Side-chain replacements in a minibinder against a DUF4258 protein

The target was a DUF4258 domain-containing protein from the Microgenomates group.

Target sequence: MIKKNMKAIYTNHAEKKLNLLKLSKIKVNKKIIEKIISNPLHKDTVSDYPKIIASGILDKNHIIRIVYKIENDIITVITCYPAQKGRYFI

Starting minibinder sequence: MKKYTKVIVKVDGKELKADAPNLFVEINDNGVLEVIIDYPSDDRSYGYDGSVLLKLDPKKEEQIVTTEDGKFFVKLTKHKDYLEIDIEKIN

This is the structural model for those sequences.
């Protein structure tokens, strides 16, 4: 369960992914990532157990899916990837 | 362009699974074909090895794209109802 004041850290892969997405038209930053983790549109705790996949809306046509885990009350963001709306659980 | 019915992406002759999180393909509002690929890695669920963004001209059948991860030769083949993208890492 996500506590509102949990600290988030990012793997090297997640950092590289965020920098790569800055170069695309898909605007994602850490503030957006952490907001979605706190209040996701959809949360998948099964498919990639023990990793959690949170999904949230980025814009009119896109969602972002965030893969993370929780250990010792610390959120570790492993990766994120954009998708067109309607591809996953919306 | 709007939607492709289907997009097939091959990297060094190996087809990537289109339904996995390792592939994102879209023509953006500026007319640039963006391909985001997460290569297989030591991430046990999806095998992420890294990420690459290719910004392609959808009008060029063959093009060379330079990224921070290297140079890529890209061939676009437009079929009647799907787009084929063949990517070869140079170097």
């Amino acid at each position: 369960m996500i506590k509102k004041n949990m600290k988030a850290i990012y793997t090297n892969h997640a950092e590289k992914k965020l920098n790569l997405l800055k170069l695309s038209k898909i605007k994602v930053n850490k503030k957006i990532i952490e907001k979605i983790i706190s209040n996701p549109l959809h949360k998948d705790t099964v498919s990639d157990y023990p990793k959690i996949i949170a999904s949230g809306i980025l814009d009119k046509n896109h969602i972002i899916r965030i893969v993370y885990k929780i250990e010792n009350d610390i959120i570790t963001v492993i990766t994120c990837y954009p998708a067109q709306k309607g591809r996953y659980f919306i | 362009m709007k939607k492709y019915t289907k997009v097939i992406v091959k990297v060094d002759g190996k087809e990537l699974k289109a339904d996995a999180p390792n592939l994102f393909v879209e023509i953006n509002d500026n007319g640039v074909l963006e391909v985001i690929i997460d290569y297989p890695s030591d991430d046990r669920s999806y095998g992420y090895d890294g990420s690459v963004l290719l910004k392609l001209d959808p009008k060029k059948e063959e093009q060379i794209v330079t990224t921070e991860d290297g140079k890529f030769f890209v061939k676009l083949t437009k079929h009647k109802d799907y787009l084929e993208i063949d990517i070869e890492k140079i170097n």

All structures and binding effects described here came from computation, and none was measured in the laboratory.

Round 1. With the starting design as template, E34→K was predicted to bind worse. In strand 3 of the binder, E34 had rested against target S24 and hydrogen-bonded to the backbone of target K25. The lysine variant could not be placed reliably on the target, perhaps because a long, positively charged side chain was unwelcome beside K25.

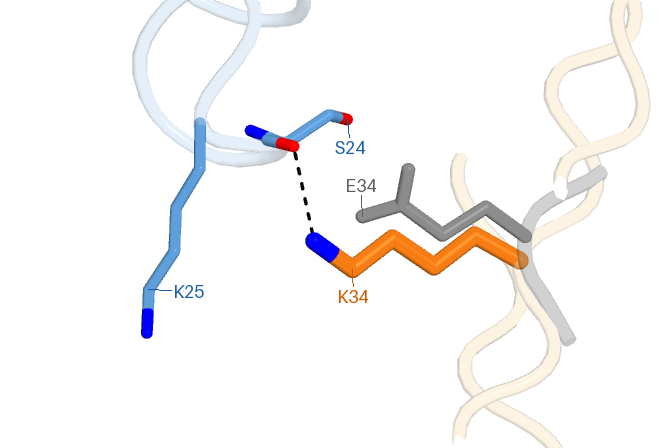
Binder E34→K near target S24 and K25, with the old side chain in gray, the new one in orange and target residues in blue. Dashes in these pictures mark polar contacts in a single prediction; some don't hold up in repeat predictions, and the text doesn't count them.

Round 2. The replacement L53→F, in binder strand 4, also weakened predicted binding. The leucine had packed against target L20, L23 and S24, a largely hydrophobic patch at the end of a helix. Phenylalanine left the binding mode uncertain: although it is also nonpolar, its rigid ring may have been the wrong shape.

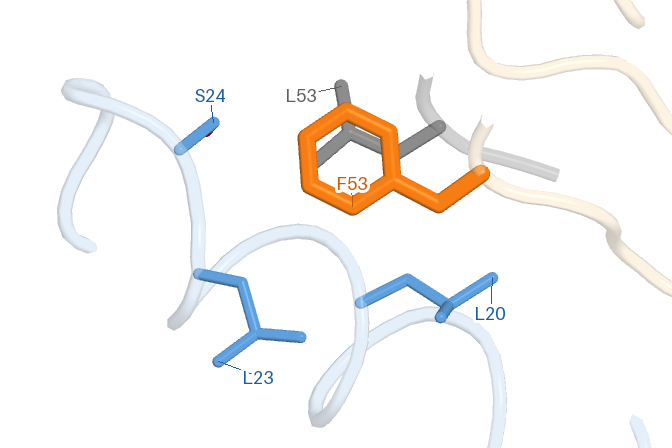
Binder L53→F with target L20, L23 and S24.

Round 3. The E34→R variant was predicted to bind worse than the template. No dependable arrangement emerged to replace the glutamate's contacts with target S24 and K25. Arginine shares lysine's length and charge, strengthening the inference that such side chains did not suit this position.

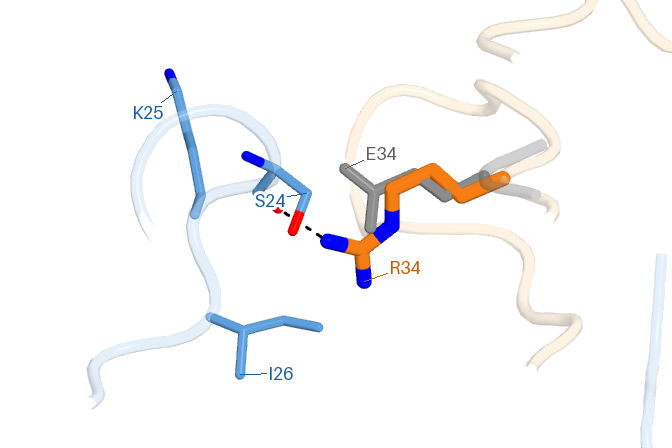
Binder E34→R with target S24, K25 and I26.

Round 4. For F24→P, in binder strand 2, the prediction was worse binding. The aromatic ring had lain against target I26, H62, P82, A83 and Q84, whereas the proline variant had no well-defined position on the target. Proline offers less surface and lacks the backbone NH used in strand pairing, so it could have disturbed both packing and fold.

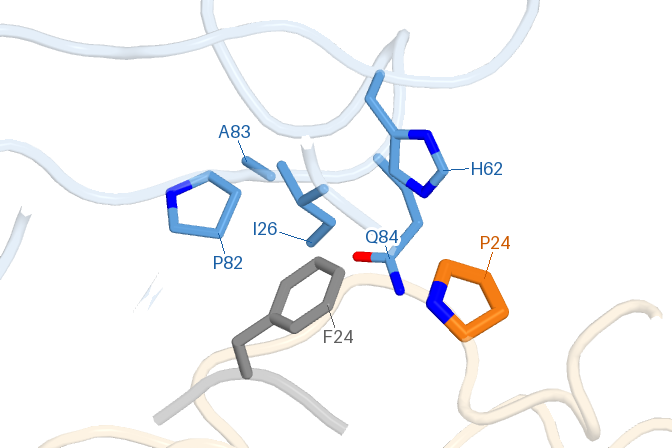
Binder F24→P, overlaid on the earlier design's pose, with target I26, H62, P82, A83 and Q84.

Round 5. E26→M, on the same strand, was predicted to bind worse. Binder E26 had hydrogen-bonded to target H62 and Q84 while also packing against the histidine. Methionine has similar reach but is a poor hydrogen-bond partner, which may explain why the modelled complex became unreliable.

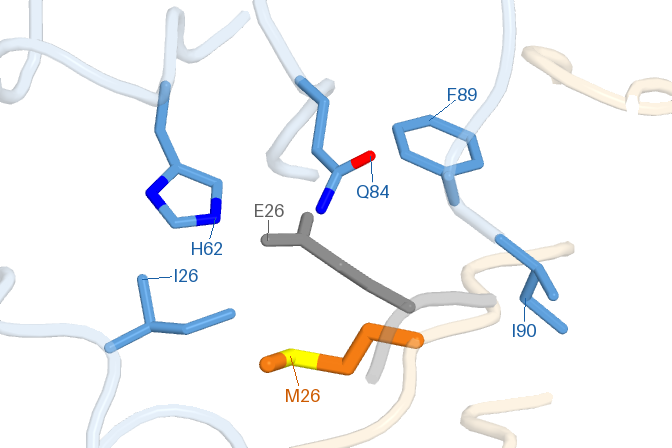
Binder E26→M with target I26, H62, Q84, F89 and I90.

Round 6. With E26→V, predicted binding was far worse, and the docking was again uncertain. Valine favors strands, but it is short and cannot make the glutamate's hydrogen bonds to target H62 and Q84. Both replacements suggested a need for a polar tip, with valine's lack of reach a possible further cost.

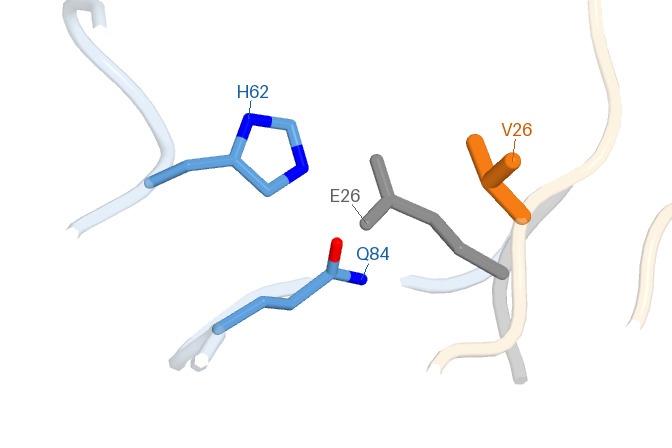
Binder E26→V with target H62 and Q84.

Round 7. E34→S was predicted to bind about as well as the template, which was retained. Serine only grazed target S24 and made no bond to K25. The binder shifted, and its K2, K3 and Y4 met target I90, F89 and Y88, respectively. Meanwhile, binder A20 and L23 lost their backbone hydrogen bonds to target R87, and binder F24 left target H62. The acid at position 34 thus appeared dispensable, although the new contacts may have offset its loss.

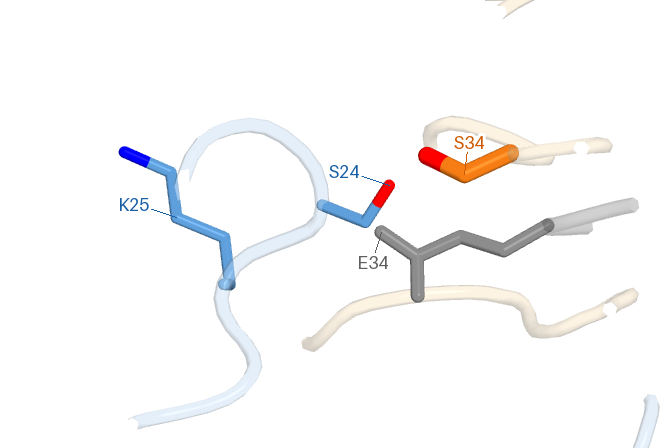
Binder E34→S with target S24 and K25.

Round 8. The conservative replacement L53→I was predicted to bind far worse. Where leucine had fitted against target L20, L23 and S24, its isomer gave no trustworthy complex. Isoleucine branches closer to the backbone, so this result, like that for phenylalanine, implied that shape mattered as well as hydrophobicity.

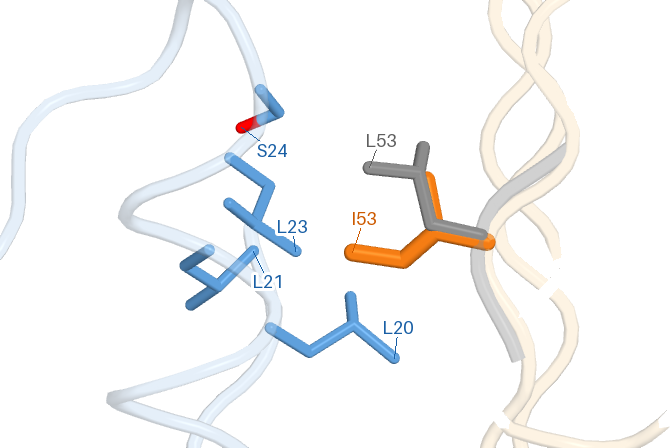
Binder L53→I, overlaid on the earlier design's pose, with target L20, L21, L23 and S24.

Round 9. S51→P, in a binder loop, was predicted to bind better and became the new template. Serine had packed only against target K17, while proline reached K16, K17 and L20. Binder E26 and D69 gained salt bridges to target K25 and K16, respectively, although binder A20 and L23 lost their backbone bonds to target R87. The compact ring probably fitted the nonpolar parts of these helix side chains and may also have steadied the loop.

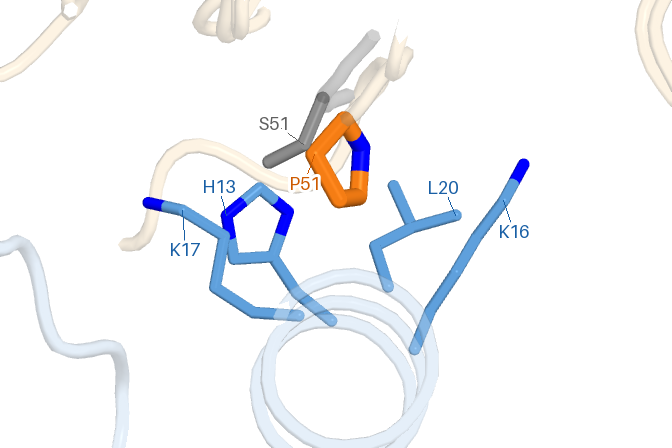
Binder S51→P with target H13, K16, K17 and L20.

Round 10. Adding T5→D left predicted binding essentially unchanged, and the replacement was not kept. Neither residue made a lasting contact with the target from this binder loop, so the added charge presumably had little to act on.

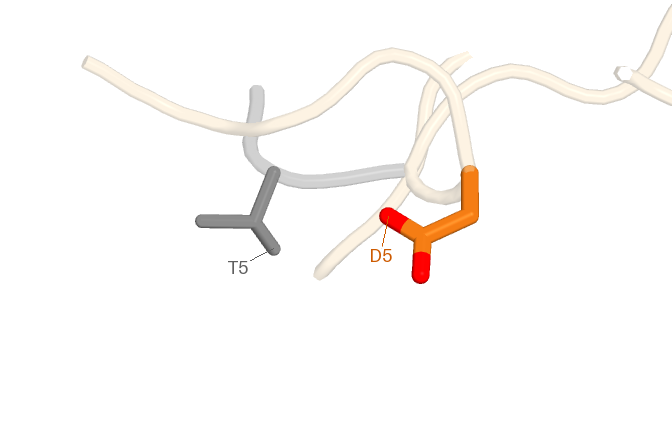
Binder T5→D, with the old binder overlaid on the new pose and no target residue near enough to draw.

Round 11. Far worse binding was predicted for P51→W. The binder's proline had nestled against target K16, K17 and L20, but tryptophan gave no convincing placement. A site that accepted serine and favored proline probably lacked room for the large indole ring.

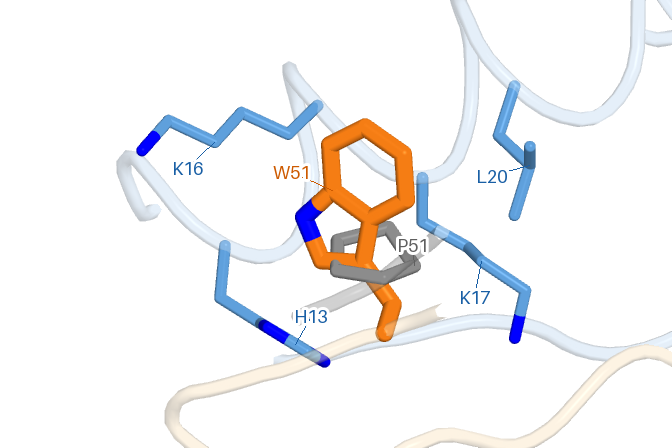
Binder P51→W with target H13, K16, K17 and L20.

Round 12. The K55→Y variant, altered in binder strand 4, was predicted to bind worse. Tyrosine preserved the lysine's hydrogen bond to the backbone of target L23, while binder F24 lost its packing against target A83. That small, indirect change did not clearly explain the decline.

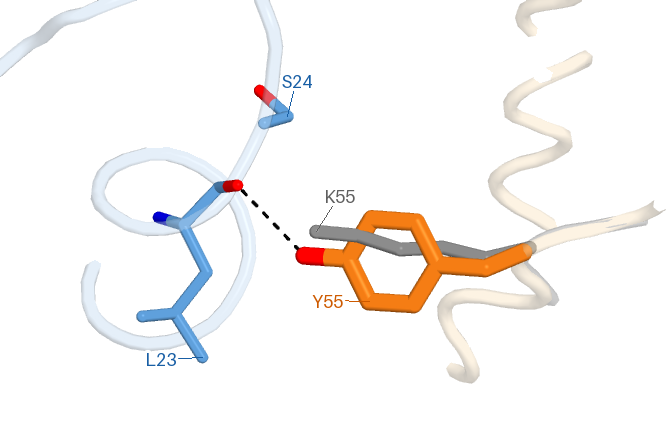
Binder K55→Y with target L23 and S24.

Round 13. P21→E, in a binder loop, was predicted to bind far better and joined P51 in the template. Both proline and glutamate packed against target Y81, so the contact changes lay elsewhere. Binder A20 gained packing on target A83, and binder I27 formed a backbone hydrogen bond to target K25. Binder F24 also met K25, giving up target H62 and A83. Removing proline's constraint may have let the loop and the following strand settle differently, and no new salt bridge accounted for the gain.

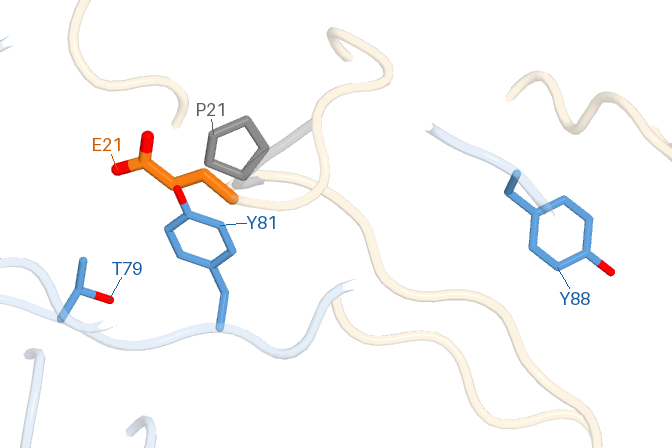
Binder P21→E with target T79, Y81 and Y88.

Round 14. Against this template, D38→N was predicted to bind far worse. The binder's loop aspartate had made a hydrogen bond to target H13 and a salt bridge to target K17, and without it the complex could not be modelled with confidence. Asparagine is almost the same size but neutral, which pointed to the negative charge as the important feature.

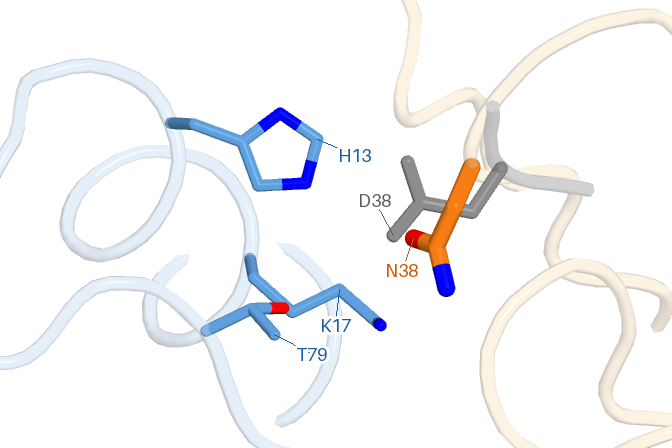
Binder D38→N, overlaid on the earlier design's pose, with target H13, K17 and T79.

Round 15. A20→Q made predicted binding worse. Like the alanine in this binder loop, glutamine packed against target Y81 and A83. Binder F24 regained target H62, but both F24 and I27 lost their contacts with target K25. The larger side chain may have nudged the binder away from the arrangement reached in round 13.

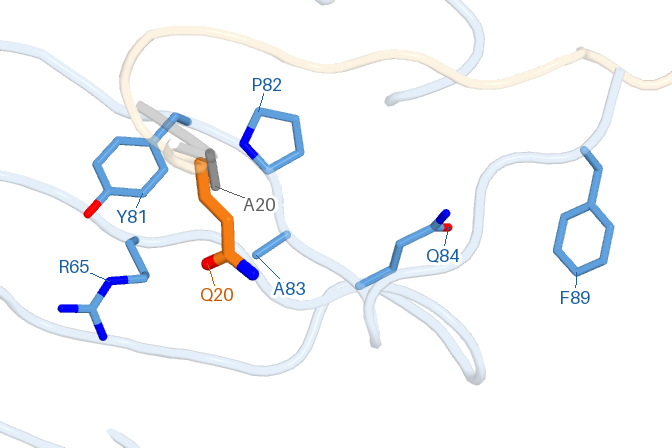
Binder A20→Q with target R65, Y81, P82, A83, Q84 and F89.

Round 16. The loop replacement E68→M was predicted to bind far worse. The binder's glutamate had only brushed target K16 and L20, and methionine made similarly faint contact with target L23. Binder F24 and I27 again lost hold of target K25. Removing a negative charge near target K16 may have contributed, but the weak local contacts did not explain so large an effect.

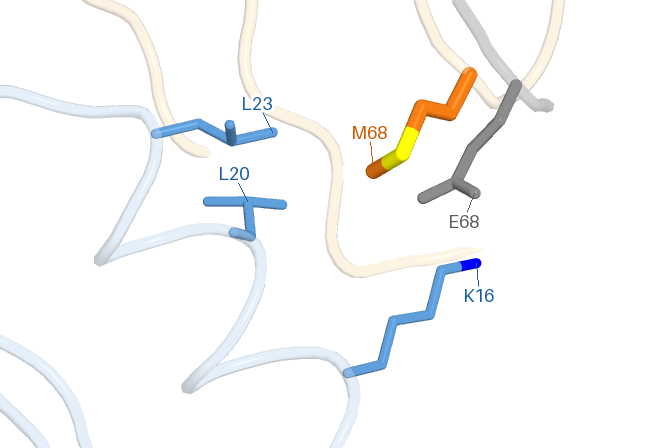
Binder E68→M with target K16, L20 and L23.

The best design was the template from round 13, carrying S51→P and P21→E. It had a confidently modelled interface and was predicted to bind far better than the starting design.

Final sequence: MKKYTKVIVKVDGKELKADAENLFVEINDNGVLEVIIDYPSDDRSYGYDGPVLLKLDPKKEEQIVTTEDGKFFVKLTKHKDYLEIDIEKIN

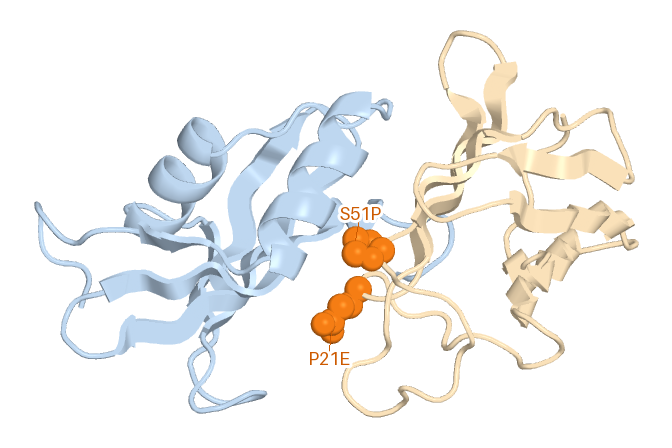
The final complex, with the target in pale blue, the binder in pale orange and the side chains that differ from the start as orange spheres.

For this target, the predictions favored acidic binder residues facing its basic and polar groups: D38 against target H13 and K17, and E26 against target K25, H62 and Q84. Binder D69 also paired with target K16, though it was never varied. Along the target helix, they favored closely fitting nonpolar shapes, with binder P51 against target H13, K16, K17 and L20, and binder L53 against target L20 and L23. Binder F24 supplied aromatic packing on target K25, I26 and P82. Beside target Y81, a small residue at binder position 20 and glutamate at 21 were preferred, accompanied by a backbone bond from binder I27 to target K25.

The changes to avoid, by the same predictions, were removing the acids at binder positions 26, 38 or 68, placing lysine or arginine at 34, and putting proline at 24. Tryptophan at 51, phenylalanine or isoleucine at 53, tyrosine at 55 and glutamine at 20 were also disfavored.